The starting design is a 91-residue minibinder set against an Hcp1 family type VI secretion system effector. All structures and binding outcomes here come from prediction rather than experiment.

Target sequence: MRTHDSFLKLKNIKGQSKHKKAEDQIELVGWRWGVQNASSSSTAAGLSVGKAVPDELTFVHDYDTASTALMMACAKGTHIDDGKLTVFVAGEGQQEYLTVTLKGVMVTSVKHSTTEEGLLQETVTLAFHDIEFEHKALDDKGKPQASSKCGWNVKSTEVR

Starting design: GFYVYMDFQSGVDPALAFQIAALALTYFQDPGAPTFDELLARARRLVAASGGDYDLEIRREDDGSLTVELRVRDDRGRRRSFRARFSDLDQ

Co-folded model of the target and the binder:
Amino acid sequence: MRTHDSFLKLKNIKGQSKHKKAEDQIELVGWRWGVQNASSSSTAAGLSVGKAVPDELTFVHDYDTASTALMMACAKGTHIDDGKLTVFVAGEGQQEYLTVTLKGVMVTSVKHSTTEEGLLQETVTLAFHDIEFEHKALDDKGKPQASSKCGWNVKSTEVR
Amino acid sequence: GFYVYMDFQSGVDPALAFQIAALALTYFQDPGAPTFDELLARARRLVAASGGDYDLEIRREDDGSLTVELRVRDDRGRRRSFRARFSDLDQ
């Protein structure tokens, strides 16, 4: 039994989620991301110089109704205004535990594979102009405590 | 600079993963408060309290990086993992 779920909402792209707090979002098999504080001499186009350099965000999902839109967005270089990845903690009512908010999103890669059962999965990579994390710590009864945020703006090179 | 990397798969308890990652980050930023042994002890207690059948690995790498891996098998025997890496890029 899965005790935690991750979902991705991309503006104007519908997935198949029936989760009440994430209806029509893309249900994720997994996701990964990193950030480095690059040298002050970095001059890569569209990246910060001497500031934090976030990786592109990569996620995996089973082929679903979002798949054709993701492939077309990648092929066309479609700009997606907003994205939000939400991680829920299992339990009655499931609570948001972590959110990752993306702005100025582009699908840079879509790669297909099959599971051992013969089902299609996609590995999708997103570029973005801004990424923000919000962690909502929970007490032992699942009630939200304090939250903390951090974020990076790739275009402006601001860290907050 | 530094590099923080996380790789999260569905099936791993995100609260457990982030609690351990937070401990690891605290150690990485100021070794000695906690010490590495204290980090391991606290992380293992979190795993035990979770009730899940997790395998936890925390390593100090030769280059000074810290890696965290929390692994579990789901009901179908599929491996699920959380991984984090903390690296100091200034050297």

The binder's first strand runs alongside a target strand, with Phe2, Val4, Met6 and Phe8 making backbone hydrogen bonds to the target's Asn37, Val35, Trp33 and Trp31, respectively. The binder's first helix rests on the target's Val87, Tyr97 and Leu98.

## Candidate 1

Does alanine 15 to glutamate raise, lower or preserve binding?

Result: It is predicted to preserve it. The binder's Glu15 lies against the target's Tyr97, as alanine does. A salt bridge appears between binder Arg78 and target Glu117, while binder Ser10 stops packing on target Val29. The starting design remains the running best.

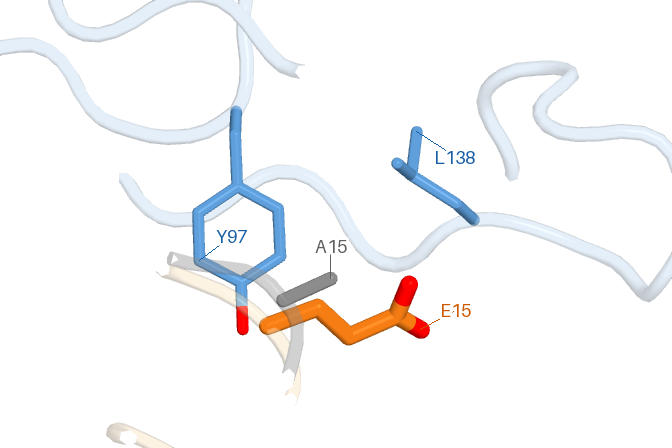
Alanine 15 to glutamate near the target's Tyr97 and Leu138, with the old side chain gray, the new one orange and target residues blue. In every panel, a dashed line is a polar contact in that particular model; only those that persist from model to model count as bonds in the text.

## Candidate 2

Were the binder to carry valine 72 to isoleucine, how would it fare?

Result: Likely on par with the running best. Neither side chain, on the binder's third strand, makes steady target contact. Binder Phe18 trades the target's Leu98 for His135 with no apparent benefit, and the edit is left behind.

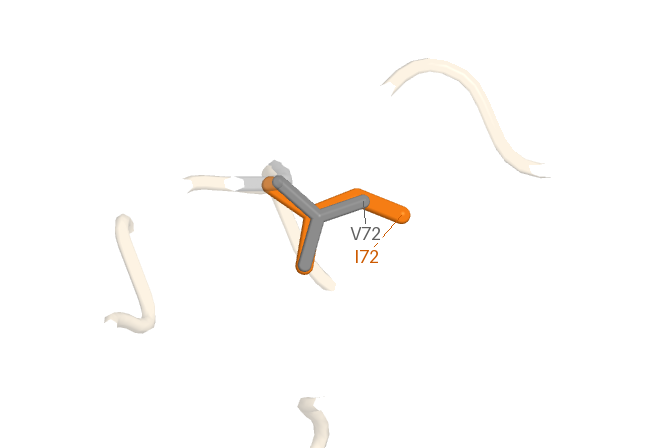
Valine 72 to isoleucine, with no target residue close enough to draw.

## Candidate 3

How is binding affected by tyrosine 3 to asparagine with leucine 89 to tyrosine?

Result: Negatively, in the prediction, and no reliable pose emerges. In the running best, Tyr3 covers the target's Gly34, Val35 and Gln36 and hydrogen-bonds to Asp55, while the binder's loop residue Leu89 also meets Gln36. Asparagine may be too short to replace the ring, but either edit could be responsible. Neither is kept.

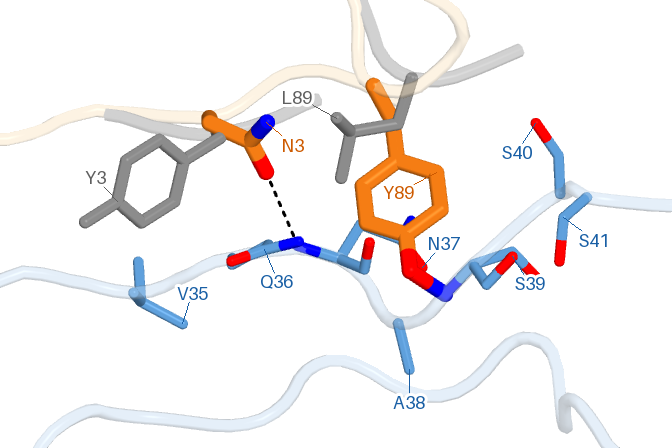
Tyrosine 3 to asparagine and leucine 89 to tyrosine, with target residues Val35 through Ser41.

## Candidate 4

Which direction does binding move with phenylalanine 2 to tryptophan?

Result: Upward, as modelled. The binder's Phe2 packs only against the target's Asn37. Tryptophan keeps that contact and the backbone hydrogen bond, and also reaches Val35 and Gln36. Its broader ring probably buries more of the target strand. This becomes the running best.

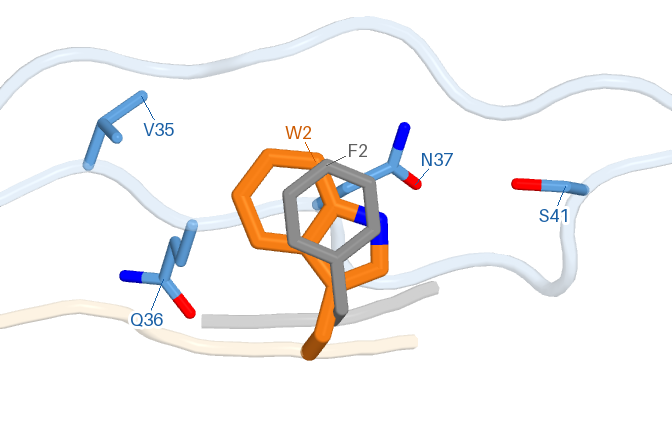
Phenylalanine 2 to tryptophan beside the target's Val35, Gln36 and Asn37.

## Candidate 5

Does binding drop with valine 12 to histidine?

Result: Yes, predicted binding drops steeply, with no dependable pose. The binder's Val12 has no steady target contact, so lost contacts cannot explain this. A larger, more polar residue may distort the loop between the first strand and helix. Valine stays.

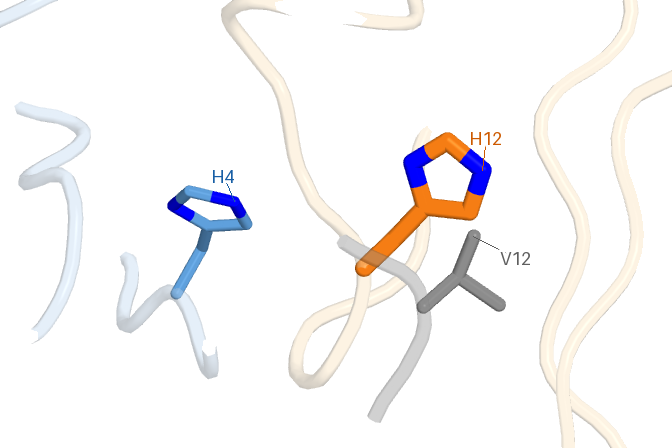
Valine 12 to histidine near the target's His4.

## Candidate 6

Would aspartate 75 to glutamate disrupt binding?

Result: No, computed binding looks undisturbed. The binder's Asp75 sits in a loop without a steady target partner, and the longer glutamate only grazes the target's Met1 and Arg2. The running best is unchanged.

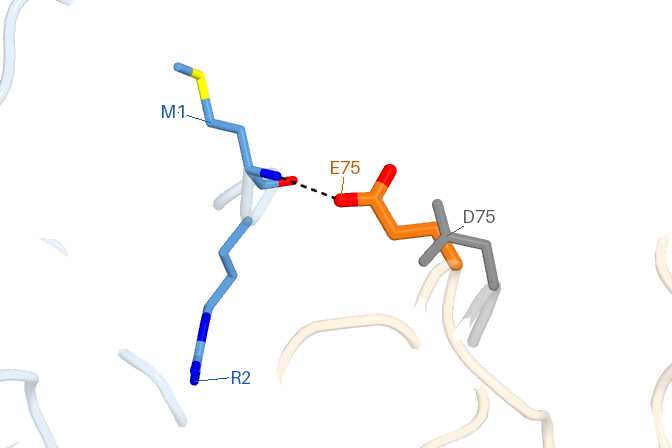
Aspartate 75 to glutamate beside the target's Met1 and Arg2.

## Candidate 7

Does serine 10 to tryptophan raise, lower or preserve binding?

Result: It lowers predicted binding sharply, leaving no trustworthy pose. Just past the binder's first strand, Ser10 nestles against the target's Val29 and shares a backbone hydrogen bond with it. So close an approach probably leaves no room for tryptophan. Serine stays.

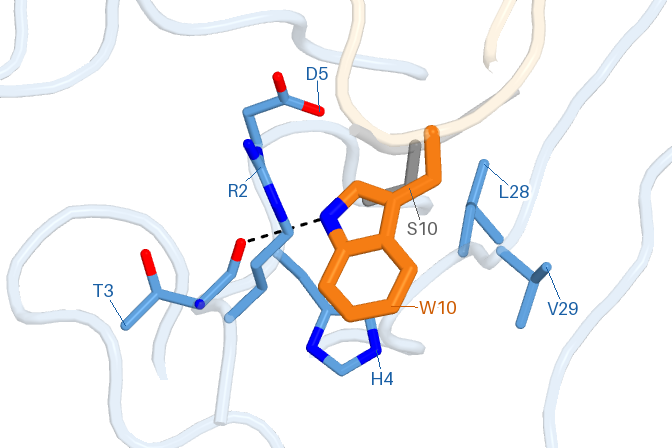
Serine 10 to tryptophan among the target's Arg2 through Asp5, Leu28 and Val29.

## Candidate 8

How would the binder fare with tyrosine 3 to leucine, methionine 6 to glutamate and phenylalanine 18 to methionine?

Result: Likely far worse than the running best, with its placement uncertain. Leucine lacks the hydroxyl that Tyr3 offers the target's Asp55. Glutamate puts a charge where Met6 pairs with the target's Trp33, and methionine removes the helix ring lying on the target's Tyr97 and His135. Any of these could matter, and all are discarded.

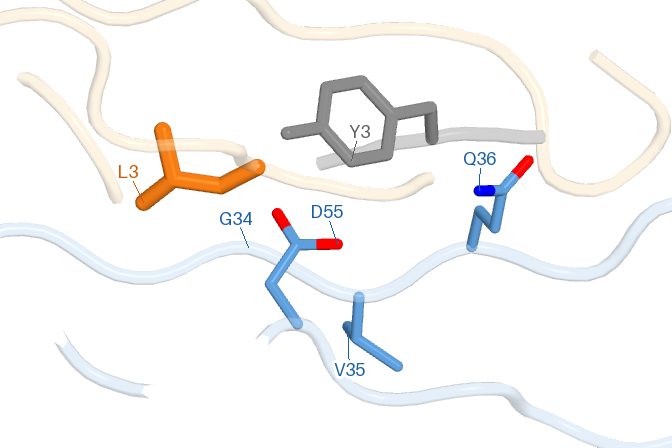
Tyrosine 3 to leucine, laid onto the earlier design's pose, with the target's Gly34, Val35, Gln36 and Asp55.

## Candidate 9

How is binding affected by glycine 1 to threonine, phenylalanine 8 to valine and glutamine 9 to phenylalanine?

Result: Very negatively, by prediction, and the binder finds no convincing position. In the running best, Gly1 and Gln9 merely brush the target, whereas Phe8 packs against its Trp31. Losing that ring is a plausible cause, though this candidate cannot separate the edits. None carries forward.

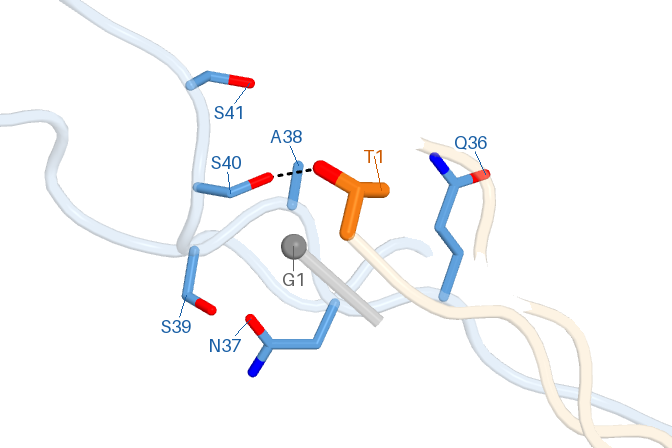
Glycine 1 to threonine near target residues Gln36 through Ser41.

## Candidate 10

Which direction does binding move with phenylalanine 8 to glycine?

Result: Far downward in the model, with no reliable pose. This edit alone removes the binder's ring from the target's Trp31, and flexible glycine may also loosen the strand pairing. The position appears to need a substantial side chain, and Phe8 stays.

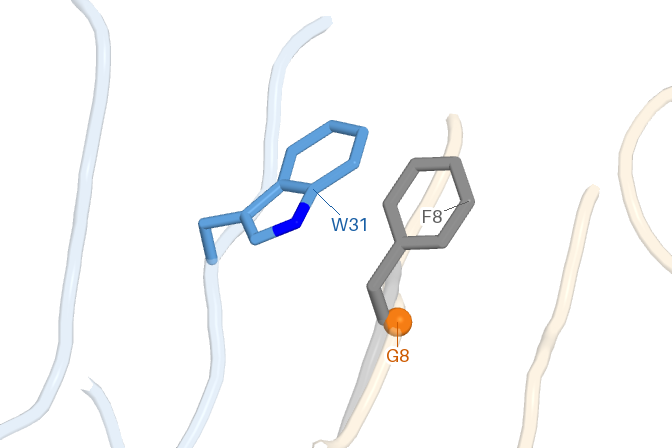
Phenylalanine 8 to glycine beside the target's Trp31.

## Candidate 11

Does binding drop with glutamine 9 to glutamate?

Result: No, it is expected to hold steady. Both side chains only skim the target's Val29 and Gly30. Binder Val4 and Met6 gain packing, and binder Asp7 forms a salt bridge with target Arg32, but binder Phe18 leaves target Tyr97. The edit is not kept.

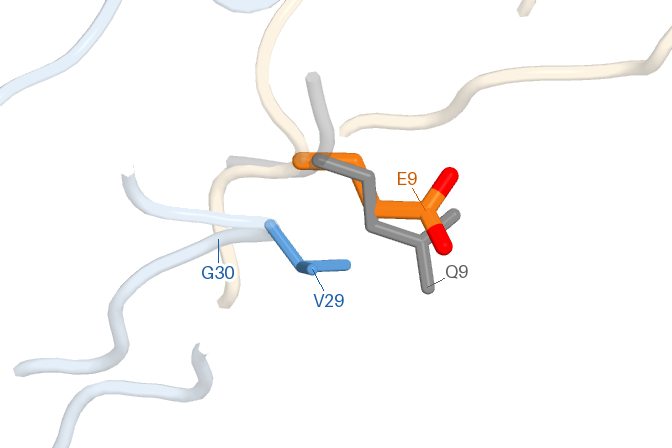
Glutamine 9 to glutamate beside the target's Val29 and Gly30.

## Candidate 12

Would alanine 15 to lysine with serine 87 to threonine disrupt binding?

Result: No, the pair greatly enhances predicted binding. From the binder's helix, Lys15 keeps the contact with the target's Tyr97 and adds a hydrogen bond to the backbone of its Asp139. Binder position 87, on the fourth strand, has no steady target contact before or after. Lysine's reach is the likelier explanation, but it is not tested alone. Both edits enter the running best.

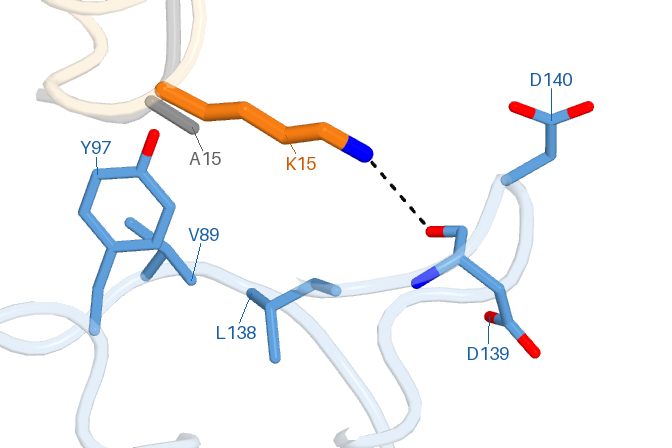
Alanine 15 to lysine near the target's Val89, Tyr97 and Leu138 through Asp140.

## Candidate 13

Does tryptophan 2 to threonine with valine 4 to tryptophan raise, lower or preserve binding?

Result: It is predicted to lower it greatly. The backbone hydrogen bonds survive, and the binder's new Trp4 packs against the target's Trp33 and Val35. However, Thr2 gives up the packing on target Val35, Gln36 and Asn37, and binder Tyr3 loses target Gly34. The ring at position 4 apparently fails to compensate, or does harm itself. Both edits are dropped.

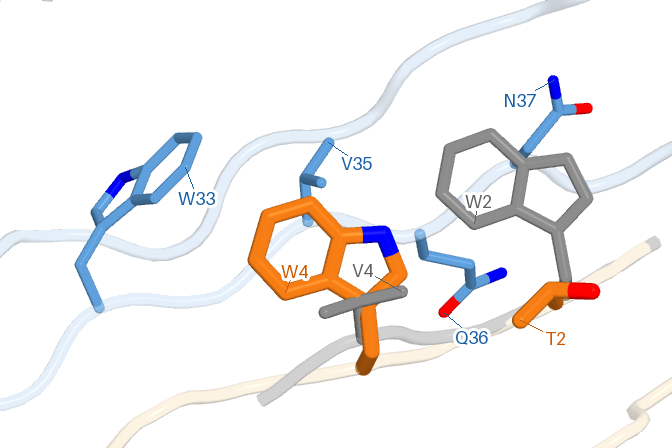
Tryptophan 2 to threonine and valine 4 to tryptophan, with the target's Trp33, Val35, Gln36 and Asn37.

## Candidate 14

Were the binder to carry phenylalanine 8 to tyrosine, how would it fare?

Result: Likely better than the running best, which it replaces. Tyr8 retains the packing and backbone hydrogen bond with the target's Trp31. It adds contact with the target's Val87 and Asp5, including a hydrogen bond to Asp5. The hydroxyl seems to supply a polar partner without sacrificing the ring.

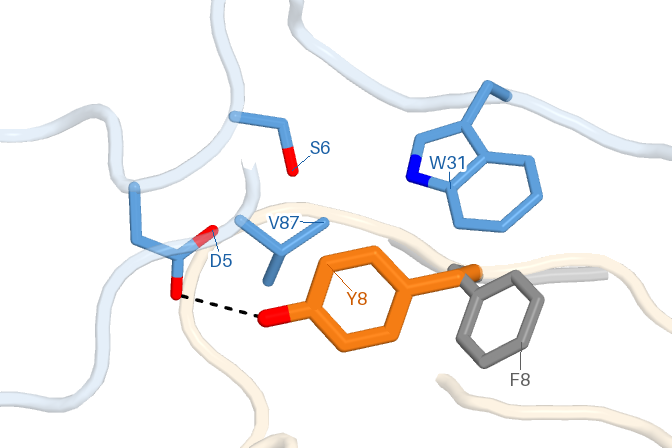
Phenylalanine 8 to tyrosine among the target's Asp5, Ser6, Trp31 and Val87.

## Candidate 15

How is binding affected by glycine 1 to leucine?

Result: Negatively, as computed. The binder's Gly1 only grazes the target's Asn37 through Ser39. Leucine packs against Asn37 and Ala38, but the neighbouring binder Trp2 loses the target's Val35 and Gln36. The new side chain may displace a more useful one, and glycine stays.

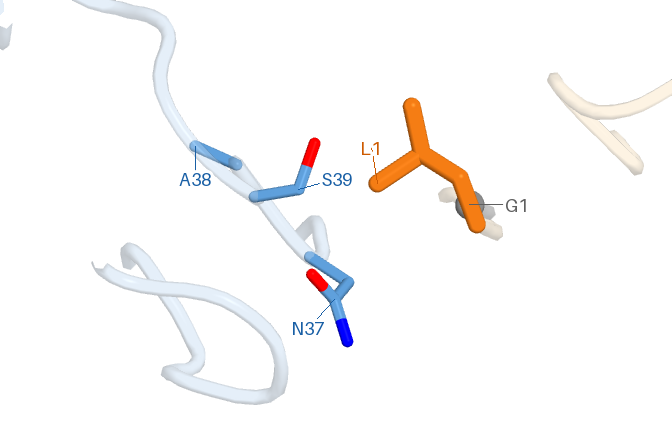
Glycine 1 to leucine beside the target's Asn37, Ala38 and Ser39.

## Candidate 16

Which direction does binding move with tyrosine 8 to phenylalanine, lysine 15 to valine and glutamine 19 to arginine?

Result: Upward, by prediction. The binder's Phe8 keeps the target's Trp31 but gives up Asp5 and Val87. Val15 loses the hydrogen bond to target Asp139 and packs against Tyr97 and His135. Arg19, on the same helix, just reaches His135, where glutamine has no steady contact.

Elsewhere, binder Met6 packs against target Trp33, binder Asp7 forms a salt bridge with target Arg32, and binder Gly11 gains a backbone hydrogen bond with target His4. Binder Ser10, Pro14 and Phe18 each lose a contact. The interface seems to resettle, and no single edit can take the credit. All three are kept.

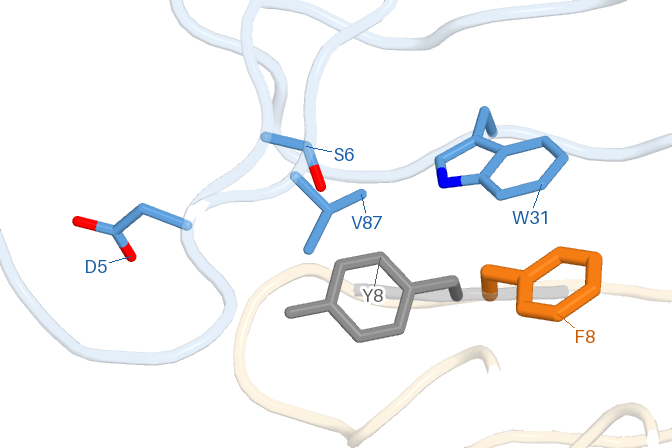
Tyrosine 8 to phenylalanine among the target's Asp5, Ser6, Trp31 and Val87.

## The overall best

Candidate 16 is the best design, with a confidently modelled interface and predicted binding far above that of the start. It differs from the start at Trp2, Val15, Arg19 and Thr87.

Final design: GWYVYMDFQSGVDPVLAFRIAALALTYFQDPGAPTFDELLARARRLVAASGGDYDLEIRREDDGSLTVELRVRDDRGRRRSFRARFTDLDQ

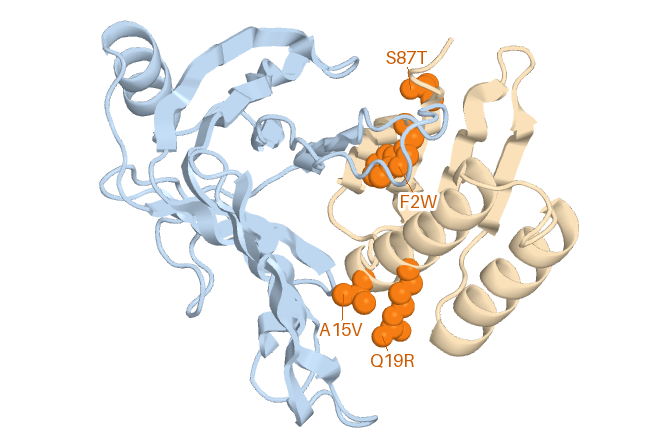
The whole final complex, with the target pale blue, the binder pale orange and the side chains that differ from the start as orange spheres.

## What this target wants

The predictions favor a binder strand paired with the target's Trp31 through Asn37, its backbone hydrogen bonds reinforced by aromatic side chains. Binder position 2 does best with tryptophan across the target's Val35 to Asn37. Position 8 needs a ring against the target's Trp31, and both phenylalanine and tyrosine serve. Binder Tyr3 reaches target Asp55, and both candidates replacing it fare worse, though each carries other edits. Binder Met6 and Asp7 complement the target's Trp33 and Arg32.

On the binder's helix, Pro14, Val15 and Phe18 offer nonpolar surfaces to the patch around the target's Tyr97, Phe133 and His135. Position 15 accepts varied side chains, with lysine and valine each appearing in an improved candidate.

The predictions argue against bulk at binder positions 1 and 10, histidine at 12, removing the ring at 8, and shifting tryptophan from position 2 to 4. Conservative edits at 9, 72 and 75, which have little or no target contact when tried, leave predicted binding about the same.